Student: Which two sequences do we start from?

Tutor: The target is an esterase from Paenibacillaceae, and the binder is an antibody Fv.
Target sequence: MSNSFEELAEQAQATFWGYVGFELEQLSEASATISLQLQPHHLNLLGIVHGGVFMTMLDNAMGLVIMHDPTLRAVTATMNTYFLTNISKGTIYCKAELLHRTKRTITMTASIYDDSNERLAYASGSYRLLT
Starting design, heavy-chain then light-chain: VH: DVQLQESGPSLVKPSQTLSLTCSVTGDPGTFFKLSWIRKFPGNRLEYMGYVTNEGYQRYNPSLKSRISITRDTSKNQYYLDLNSVTTEDTATYYCANTRLDYWGQGTLVTVSA VL: DIVLTQSPATLSVTPGNSVSLSCRASQSVRFKLHWYQQKSHESPRLLIKFASDSVSGIPSRFSGSGSGTDFTLSINSVETEDFGMYFCQQSFLSHYTFGGGTKLEIK

Backbone model:
């Protein structure tokens, strides 16, 4: 599992993940935690974190739980996001968890927190298995 | 604020297991990870690995066969075990949070026959 | 592994003067480069995170710049308490690495 963790993190650096600046903090078959050190380019015109950054973070965290199993391939079918609290600096963390899995569908949840464990955003997601 | 304190033997014989404890006081937060870092004579720093409060570990590949980082959440203590040590493992050992902004004081461990 | 090369190895300076320390990475680490100070008999202390971000409690005379492979730590008007070792560290890959250090000493 540790080789799989390092392989996923390294491969992700060449993708949108690396462009945004996410770090993989923890990964298991049922959960993932990622982080982002906020930079000025993550902010919107109001000087708070862009909602798209939150959505990207939530989607990437949930996708990593699926990718922990190398035999699975999935695409995002739907994601419902709730933006709860604004933030402009510091480190934010996203924890994604597997809720339910069927033959064709994986249901996930994820939440974003600040350093003080205040919840900033929440999403539920449905992912369609390919194969 | 979080405070970190290393403890353990200062002298270990070759081929033995080096065992250290990091005691954490204060509230480290939900996303705390405990890292171990060592500094060799000559000022070279090496990141050894970490453990999360959920028990997940990640280790420096060069140490992977010899290292174990564990924790006891009831005691708020974190442990480093390094097996089969040689004189090349002589170093000052630090525990730190994952972001490396809180460090313990460090403990010198000498590996000598 | 990402190799971080720090230069110069030793830098002698008279207090009150300004200095710049260099860290070069063997491949791009984008902005995931951090700077630490370690004085004799002390633990490392984080000075600058993510190339240029300030750290609470660190004097404003410390600043960082750069991205990709070339990074600089600047100390404006060096004070006597600034002498010691300075290290860079990358967090771009999960296997963190440190530079070999620059010793800042009194001229």
């Amino acid at each position: 599992m540790s080789n799989s963790f390092e392989e996923l993190a390294e491969q992700a650096q060449a993708t949108f993940w690396g462009y945004v600046g996410f770090e993989l903090e923890q990964l298991s078959e049922a959960s993932a935690t990622i982080s982002l050190q906020l930079q000025p380019h993550h902010l919107n015109l109001l000087g708070i974190v862009h909602g798209g950054v939150f959505m990207t973070m939530l989607d990437n965290a949930m996708g990593l739980v699926i990718m922990h199993d190398p035999t699975l391939r999935a695409v995002t079918a739907t994601m419902n996001t709730y933006f709860l609290t604004n933030i402009s600096k510091g480190t934010i963390y996203c924890k994604a968890e597997l809720l339910h899995r069927t033959k064709r569908t994986i249901t996930m949840t994820a939440s974003i927190y600040d350093d003080s464990n205040e919840r900033l955003a929440y999403a539920s997601g449905s992912y369609r298995l390919l194969t | 604020d979080v405070q970190l304190q290393e403890s353990g033997p200062s002298l270990v014989k070759p081929s033995q297991t080096l065992s250290l404890t990091c005691s954490v006081t204060g509230d480290p937060g939900t996303f705390f990870k405990l890292s171990w870092i060592r500094k060799f004579p000559g000022n070279r720093l090496e990141y050894m690995g970490y453990v999360t409060n959920e028990g997940y570990q990640r280790y420096n590949p060069s140490l992977k066969s010899r290292i174990s980082i564990t924790r006891d959440t009831s005691k708020n203590q974190y442990y480093l075990d390094l097996n089969s040590v040689t004189t090349e493992d002589t170093a000052t050992y630090y525990c730190a949070n994952t972001r490396l902004d809180y460090w313990g004081q460090g403990t010198l461990v000498t590996v000598s026959a | 592994d990402i190799v971080l090369t720090q230069s110069p190895a030793t830098l002698s300076v008279t207090p009150g003067n300004s200095v710049s320390l260099s860290c070069r990475a063997s491949q791009s680490v984008r902005f995931k480069l951090h700077w630490y100070q370690q004085k004799s008999h002390e633990s490392p202390r984080l000075l600058i995170k993510f190339a240029s971000d300030s750290v609470s409690g660190i004097p404003s005379r410390f600043s960082g710049s750069g991205s990709g492979t070339d990074f600089t730590l600047s100390i404006n008007s060096v004070e006597t308490e600034d002498f010691g070792m300075y290290f860079c560290q990358q967090s771009f890959l999960s296997h963190y690495t440190f530079g070999g250090g620059t010793k800042l000493e009194i001229k």

Student: What does the binding site look like?

Tutor: Residues are numbered sequentially along each chain. The target offers acidic Glu6, Glu10, Glu23 and Glu25, polar Gln13, Gln26, Gln37 and Gln39, and a more aromatic area around Tyr93 and Tyr113. Heavy-chain loops cover Glu25, Tyr93 and Phe5; light-chain loops cover Gln13, Gly18, Gly21 and Gln37. All structures and binding effects discussed here are computed, not measured.

Student: Trial 1 is heavy-chain Y56H/light-chain R30E. What do the original residues do?

Tutor: Heavy-chain Tyr56, in CDR-H2, packs against target Gln26. Light-chain Arg30, in CDR-L1, packs on Gly18 and hydrogen-bonds to its backbone. The pair is predicted to weaken binding greatly, so the start remains the best design so far. The model gives no reliable placement for either new side chain. Glu30 swaps a positive charge for a negative one on a Glu-rich site, which may hurt, but the two effects can't be separated.

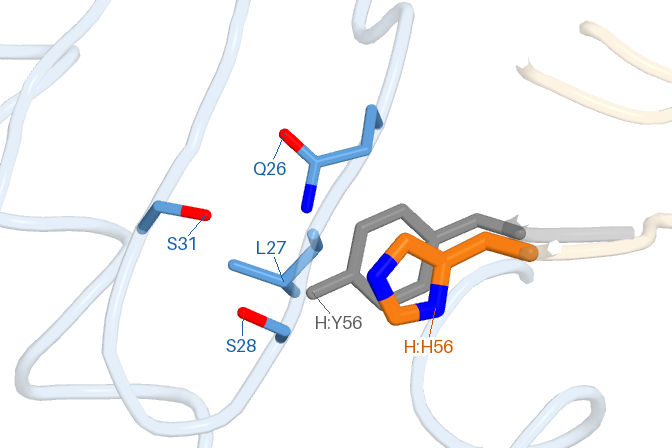
Heavy-chain Y56H, old side chain gray, new one orange and target residues blue, including Gln26 and Leu27, with the variant laid onto the earlier design's pose. In every panel, a dashed line is a polar contact in that particular model; the text follows the consensus of the predictions, so the two can differ.

Student: Trial 2 is heavy-chain R58P/light-chain K32N. What is at stake there?

Tutor: Heavy-chain Arg58, in CDR-H2, packs on target Phe5 and forms a salt bridge with Glu6. Light-chain Lys32, in CDR-L1, salt-bridges Glu23 and hydrogen-bonds to the backbone of Gly21 and Phe22. This double substitution ranks far lower and is not kept. Its contacts can't be modelled with confidence. Both changes remove a positive charge that faces a glutamate, a plausible shared cause, though neither is tested alone.

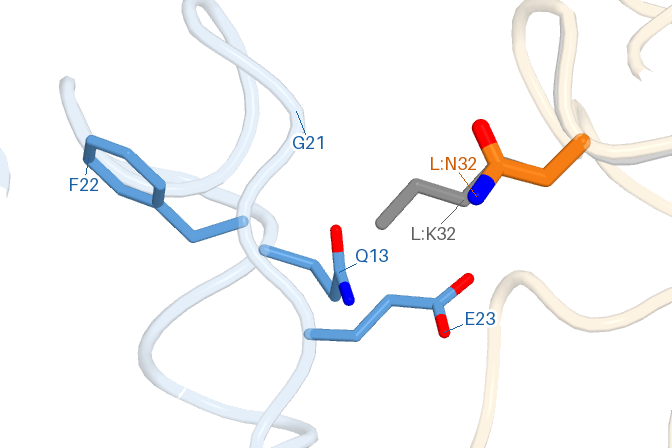
Light-chain K32N near target Gly21, Phe22 and Glu23, laid onto the earlier design's pose.

Student: Trial 3 is heavy-chain F31S. What does Phe31 touch?

Tutor: It sits in CDR-H1 and packs on target Thr33, Tyr93 and Tyr113. Predicted binding is reduced, so Phe31 stays. No dependable pose emerges for Ser31. Serine is small and polar, so it probably can't replace the ring's packing against the two tyrosines.

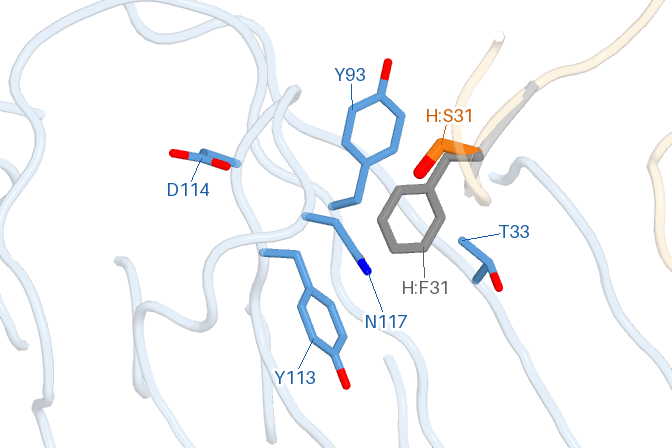
Heavy-chain F31S near target Thr33, Tyr93 and Tyr113, laid onto the earlier design's pose.

Student: Trial 4 pairs light-chain R30E with light-chain Y96R. What does Tyr96 contribute?

Tutor: Little: from CDR-L3 it only grazes target Glu23, while Arg30 holds Gly18 as before. The calculation strongly disfavors the pair, and the best design so far is unchanged. Neither new contact can be read reliably. An arginine near Glu23 looks reasonable by charge, so the reversed charge at position 30 is one suspect, but this trial doesn't isolate it.

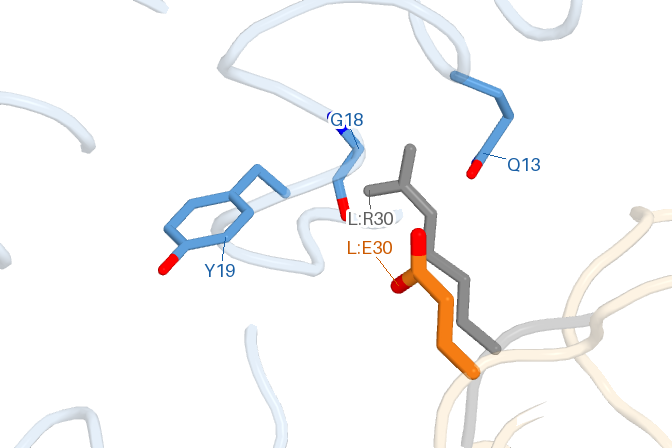
Light-chain R30E near target Gln13, Gly18 and Tyr19.

Student: Trial 5 is light-chain F50N. What is Phe50 doing?

Tutor: In CDR-L2, it packs on target Gln37. The substitution is predicted to be neutral, so it isn't carried forward. Asn50 hydrogen-bonds to Gln37 instead. Elsewhere, light-chain Leu93 gains packing on Glu10, while light-chain Lys32 loses its hydrogen bond to the Phe22 backbone. A polar contact seems to substitute for the aromatic one without net gain.

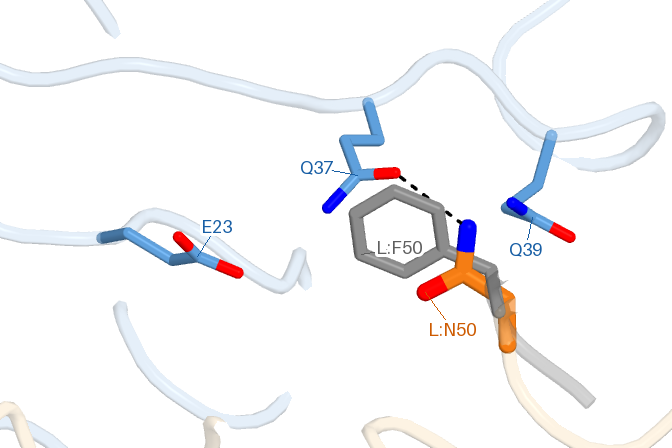
Light-chain F50N near target Glu23, Gln37 and Gln39.

Student: Trial 6 is light-chain K32Y/L93R. Which contacts does it put at risk?

Tutor: Lys32 has its salt bridge to target Glu23 and its backbone hydrogen bonds; Leu93, in CDR-L3, makes only slight contact with Glu10. Binding is predicted to weaken greatly, and both original residues stay. The new contacts are too uncertain to describe. Tyr32 gives up the positive charge facing Glu23, a likely cost, but the share due to Arg93 is unknown.

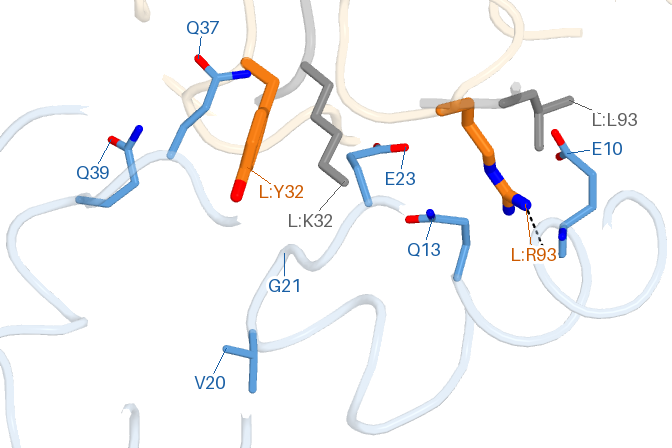
Light-chain K32Y/L93R near target Glu10, Gly21 and Glu23.

Student: Trial 7 is heavy-chain E54D/Y56S. What do those two hold?

Tutor: Both are in CDR-H2: Glu54 salt-bridges target Lys95, and Tyr56 packs on Gln26. Together the substitutions rank lower, and neither is adopted. Again, the modelled pose is not trustworthy. Asp54 keeps the charge on a shorter side chain and Ser56 loses the ring; either could matter, and the trial can't say which.

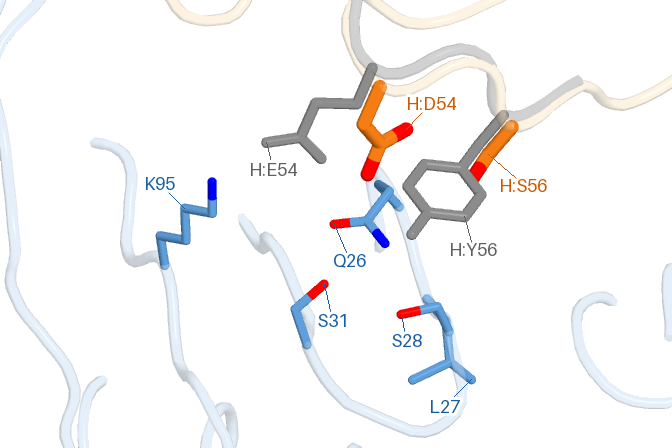
Heavy-chain E54D/Y56S near target Gln26, Leu27 and Lys95, laid onto the earlier design's pose.

Student: Trial 8 is heavy-chain F31L. Leucine is still hydrophobic, so how does it compare?

Tutor: The contacts at stake are those Phe31 makes with target Thr33, Tyr93 and Tyr113. The substitution is predicted to be strongly deleterious, and Phe31 remains. Leu31 has no confidently predicted contacts. Hydrophobicity alone appears insufficient here, perhaps because the aromatic ring matters. Why leucine falls further than serine is unexplained.

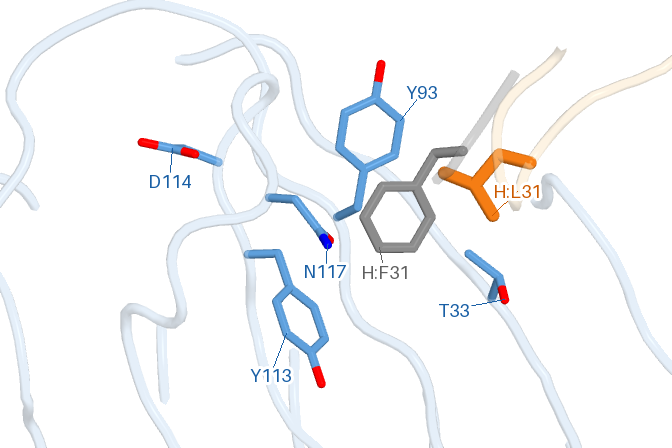
Heavy-chain F31L near target Thr33, Tyr93 and Tyr113.

Student: Trial 9 is heavy-chain Y56F, which removes only a hydroxyl. What follows?

Tutor: Tyr56 packs on target Gln26 alone. Y56F is predicted to strengthen binding, so it is carried forward in the new best design so far. Phe56 packs on Phe5, Gln26 and Leu27, and light-chain Leu93 now packs on Glu10. A less polar ring probably suits Phe5 and Leu27 better.

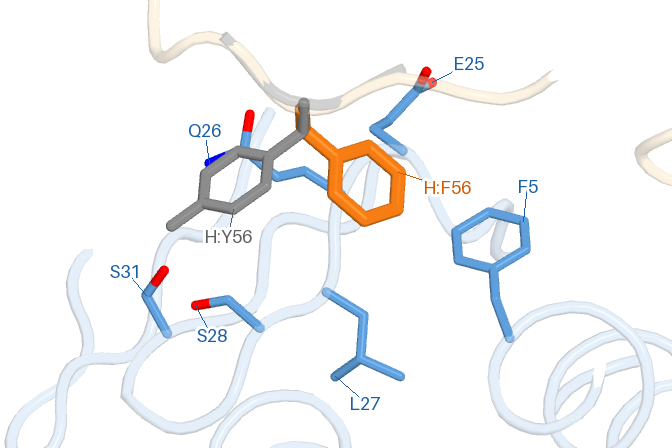
Heavy-chain Y56F near target Phe5, Gln26 and Leu27.

Student: Trial 10 is light-chain F50Q, made with Phe56 in place. How does it fare?

Tutor: Phe50 packs on target Gln37 beforehand. Predicted binding is improved, and Gln50 joins Phe56 in the best design so far. Gln50 packs on both Gln37 and Gln39, although heavy-chain Arg99 loses its hydrogen bond to Ser35 and light-chain Lys32 loses one to the Phe22 backbone. A polar side chain likely matches these two glutamines, and glutamine is longer than the asparagine of trial 5.

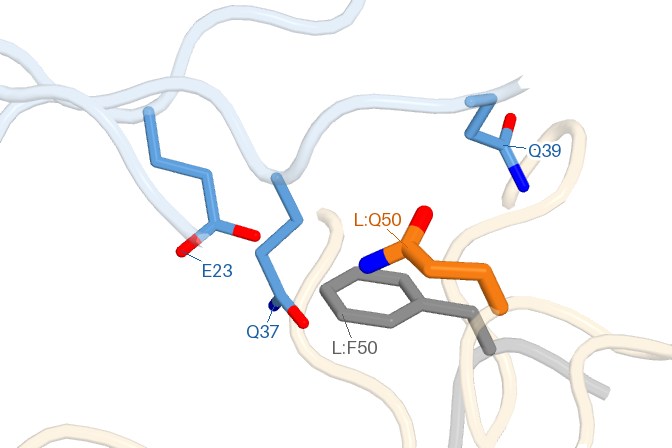
Light-chain F50Q near target Glu23, Gln37 and Gln39.

Student: Trial 11 is heavy-chain K33R/R99H. Where do these residues sit?

Tutor: Lys33, in CDR-H1, salt-bridges target Glu25; Arg99, in CDR-H3, now packs on Gln37. The pair ranks higher and is kept. Arg33 salt-bridges both Glu23 and Glu25, while His99 hydrogen-bonds to Glu25 and Ser35 and packs on Gln37 and Tyr93. Light-chain Tyr96 also gains contact with Glu23, though light-chain Lys32 loses its salt bridge there. Broader contact with the acidic pair may explain the gain, but credit can't be divided.

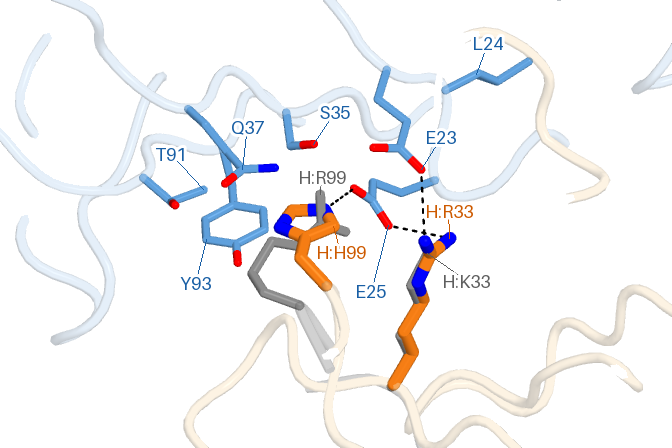
Heavy-chain K33R/R99H near target Glu23, Glu25, Ser35 and Tyr93.

Student: Trial 12 is heavy-chain T98K, which adds another positive charge. Does the site accept it?

Tutor: Thr98, in CDR-H3, only brushes target Glu25 and Tyr93. The substitution is disfavored by the calculation, so Thr98 stays. Yet Lys98 forms salt bridges with Glu23 and Glu25. Meanwhile His99 trades its hydrogen bond to Glu25 for one to Thr91, and light-chain Ser94 loses packing on Phe5. The contacts don't clearly explain the drop.

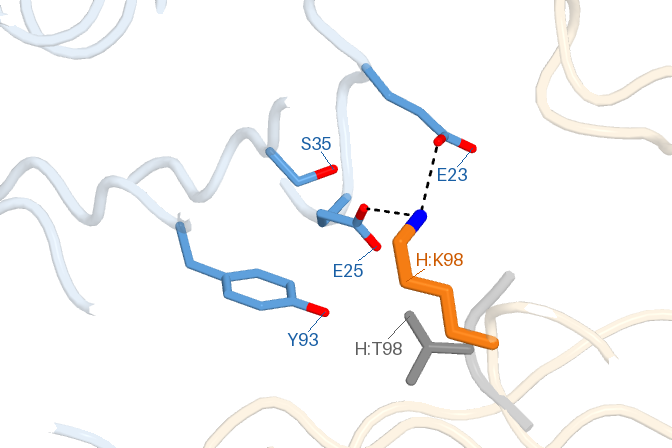
Heavy-chain T98K near target Glu23, Glu25 and Tyr93.

Student: Trial 13 is heavy-chain F31Y, keeping the ring but adding a hydroxyl. What changes?

Tutor: Phe31 still packs on target Thr33, Tyr93 and Tyr113. F31Y is predicted to weaken binding and is not carried forward. Tyr31 keeps both tyrosines and gains a hydrogen bond to Asn117, but loses Thr33; light-chain Ser94 also loses Phe5. The added polarity may not repay the lost packing.

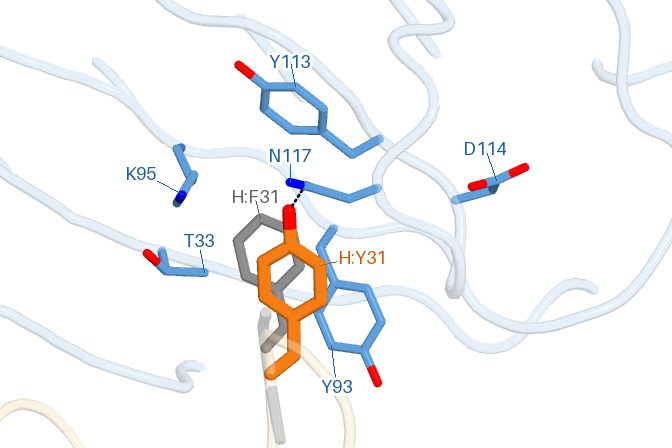
Heavy-chain F31Y near target Thr33, Tyr93, Tyr113 and Asn117.

Student: Trial 14 is heavy-chain R33Y. What does Arg33 currently provide?

Tutor: It provides salt bridges to target Glu23 and Glu25. Predicted binding is greatly reduced, so Arg33 stays. Tyr33 only packs on Glu25. Light-chain Lys32 regains its salt bridge to Glu23, but His99 loses Gln37 and light-chain Tyr96 loses Glu23. An uncharged ring probably can't replace a positive charge between two glutamates.

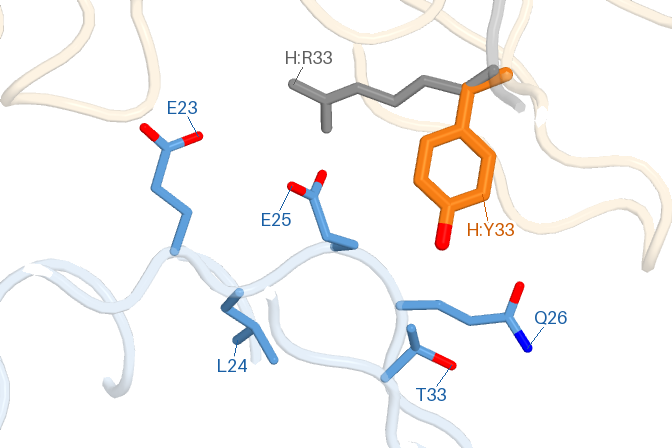
Heavy-chain R33Y near target Glu23, Glu25 and Thr33.

Student: Which design is best overall?

Tutor: The one from trial 11, carrying heavy-chain K33R, Y56F and R99H with light-chain F50Q. It is predicted to bind far better than the start.
Final design, heavy-chain then light-chain: VH: DVQLQESGPSLVKPSQTLSLTCSVTGDPGTFFRLSWIRKFPGNRLEYMGYVTNEGFQRYNPSLKSRISITRDTSKNQYYLDLNSVTTEDTATYYCANTHLDYWGQGTLVTVSA VL: DIVLTQSPATLSVTPGNSVSLSCRASQSVRFKLHWYQQKSHESPRLLIKQASDSVSGIPSRFSGSGSGTDFTLSINSVETEDFGMYFCQQSFLSHYTFGGGTKLEIK

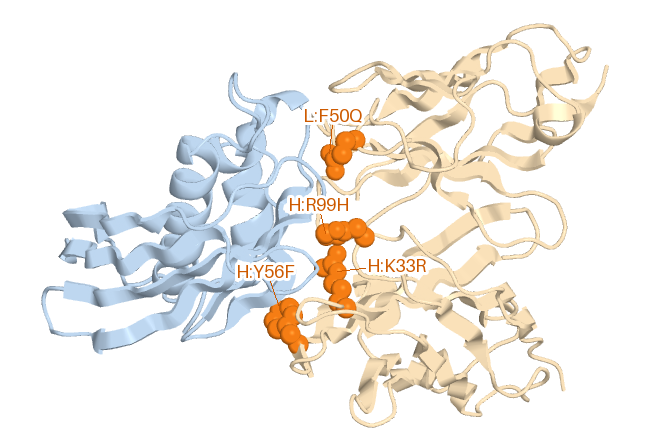
The whole final complex, target pale blue and binder pale orange, with the side chains that differ from the start as orange spheres.

Student: So what does this target want from a binder?

Tutor: The predictions favor phenylalanine at heavy-chain 31, against Tyr93 and Tyr113; serine, leucine and tyrosine all rank lower. They favor phenylalanine at heavy-chain 56, beside Phe5 and Leu27. Heavy-chain 33 needs a positive charge for Glu23 and Glu25, but whether arginine beats lysine, or histidine beats arginine at 99, is unresolved because those substitutions came together. At light-chain 50, glutamine suits Gln37 and Gln39, while asparagine is merely neutral.

Keeping heavy-chain Arg58 and Glu54, and light-chain Arg30 and Lys32, looks prudent, though they were changed only in pairs. Avoid losing positive charge opposite the glutamates, but don't assume that more is better: Lys98 gains salt bridges and still ranks lower.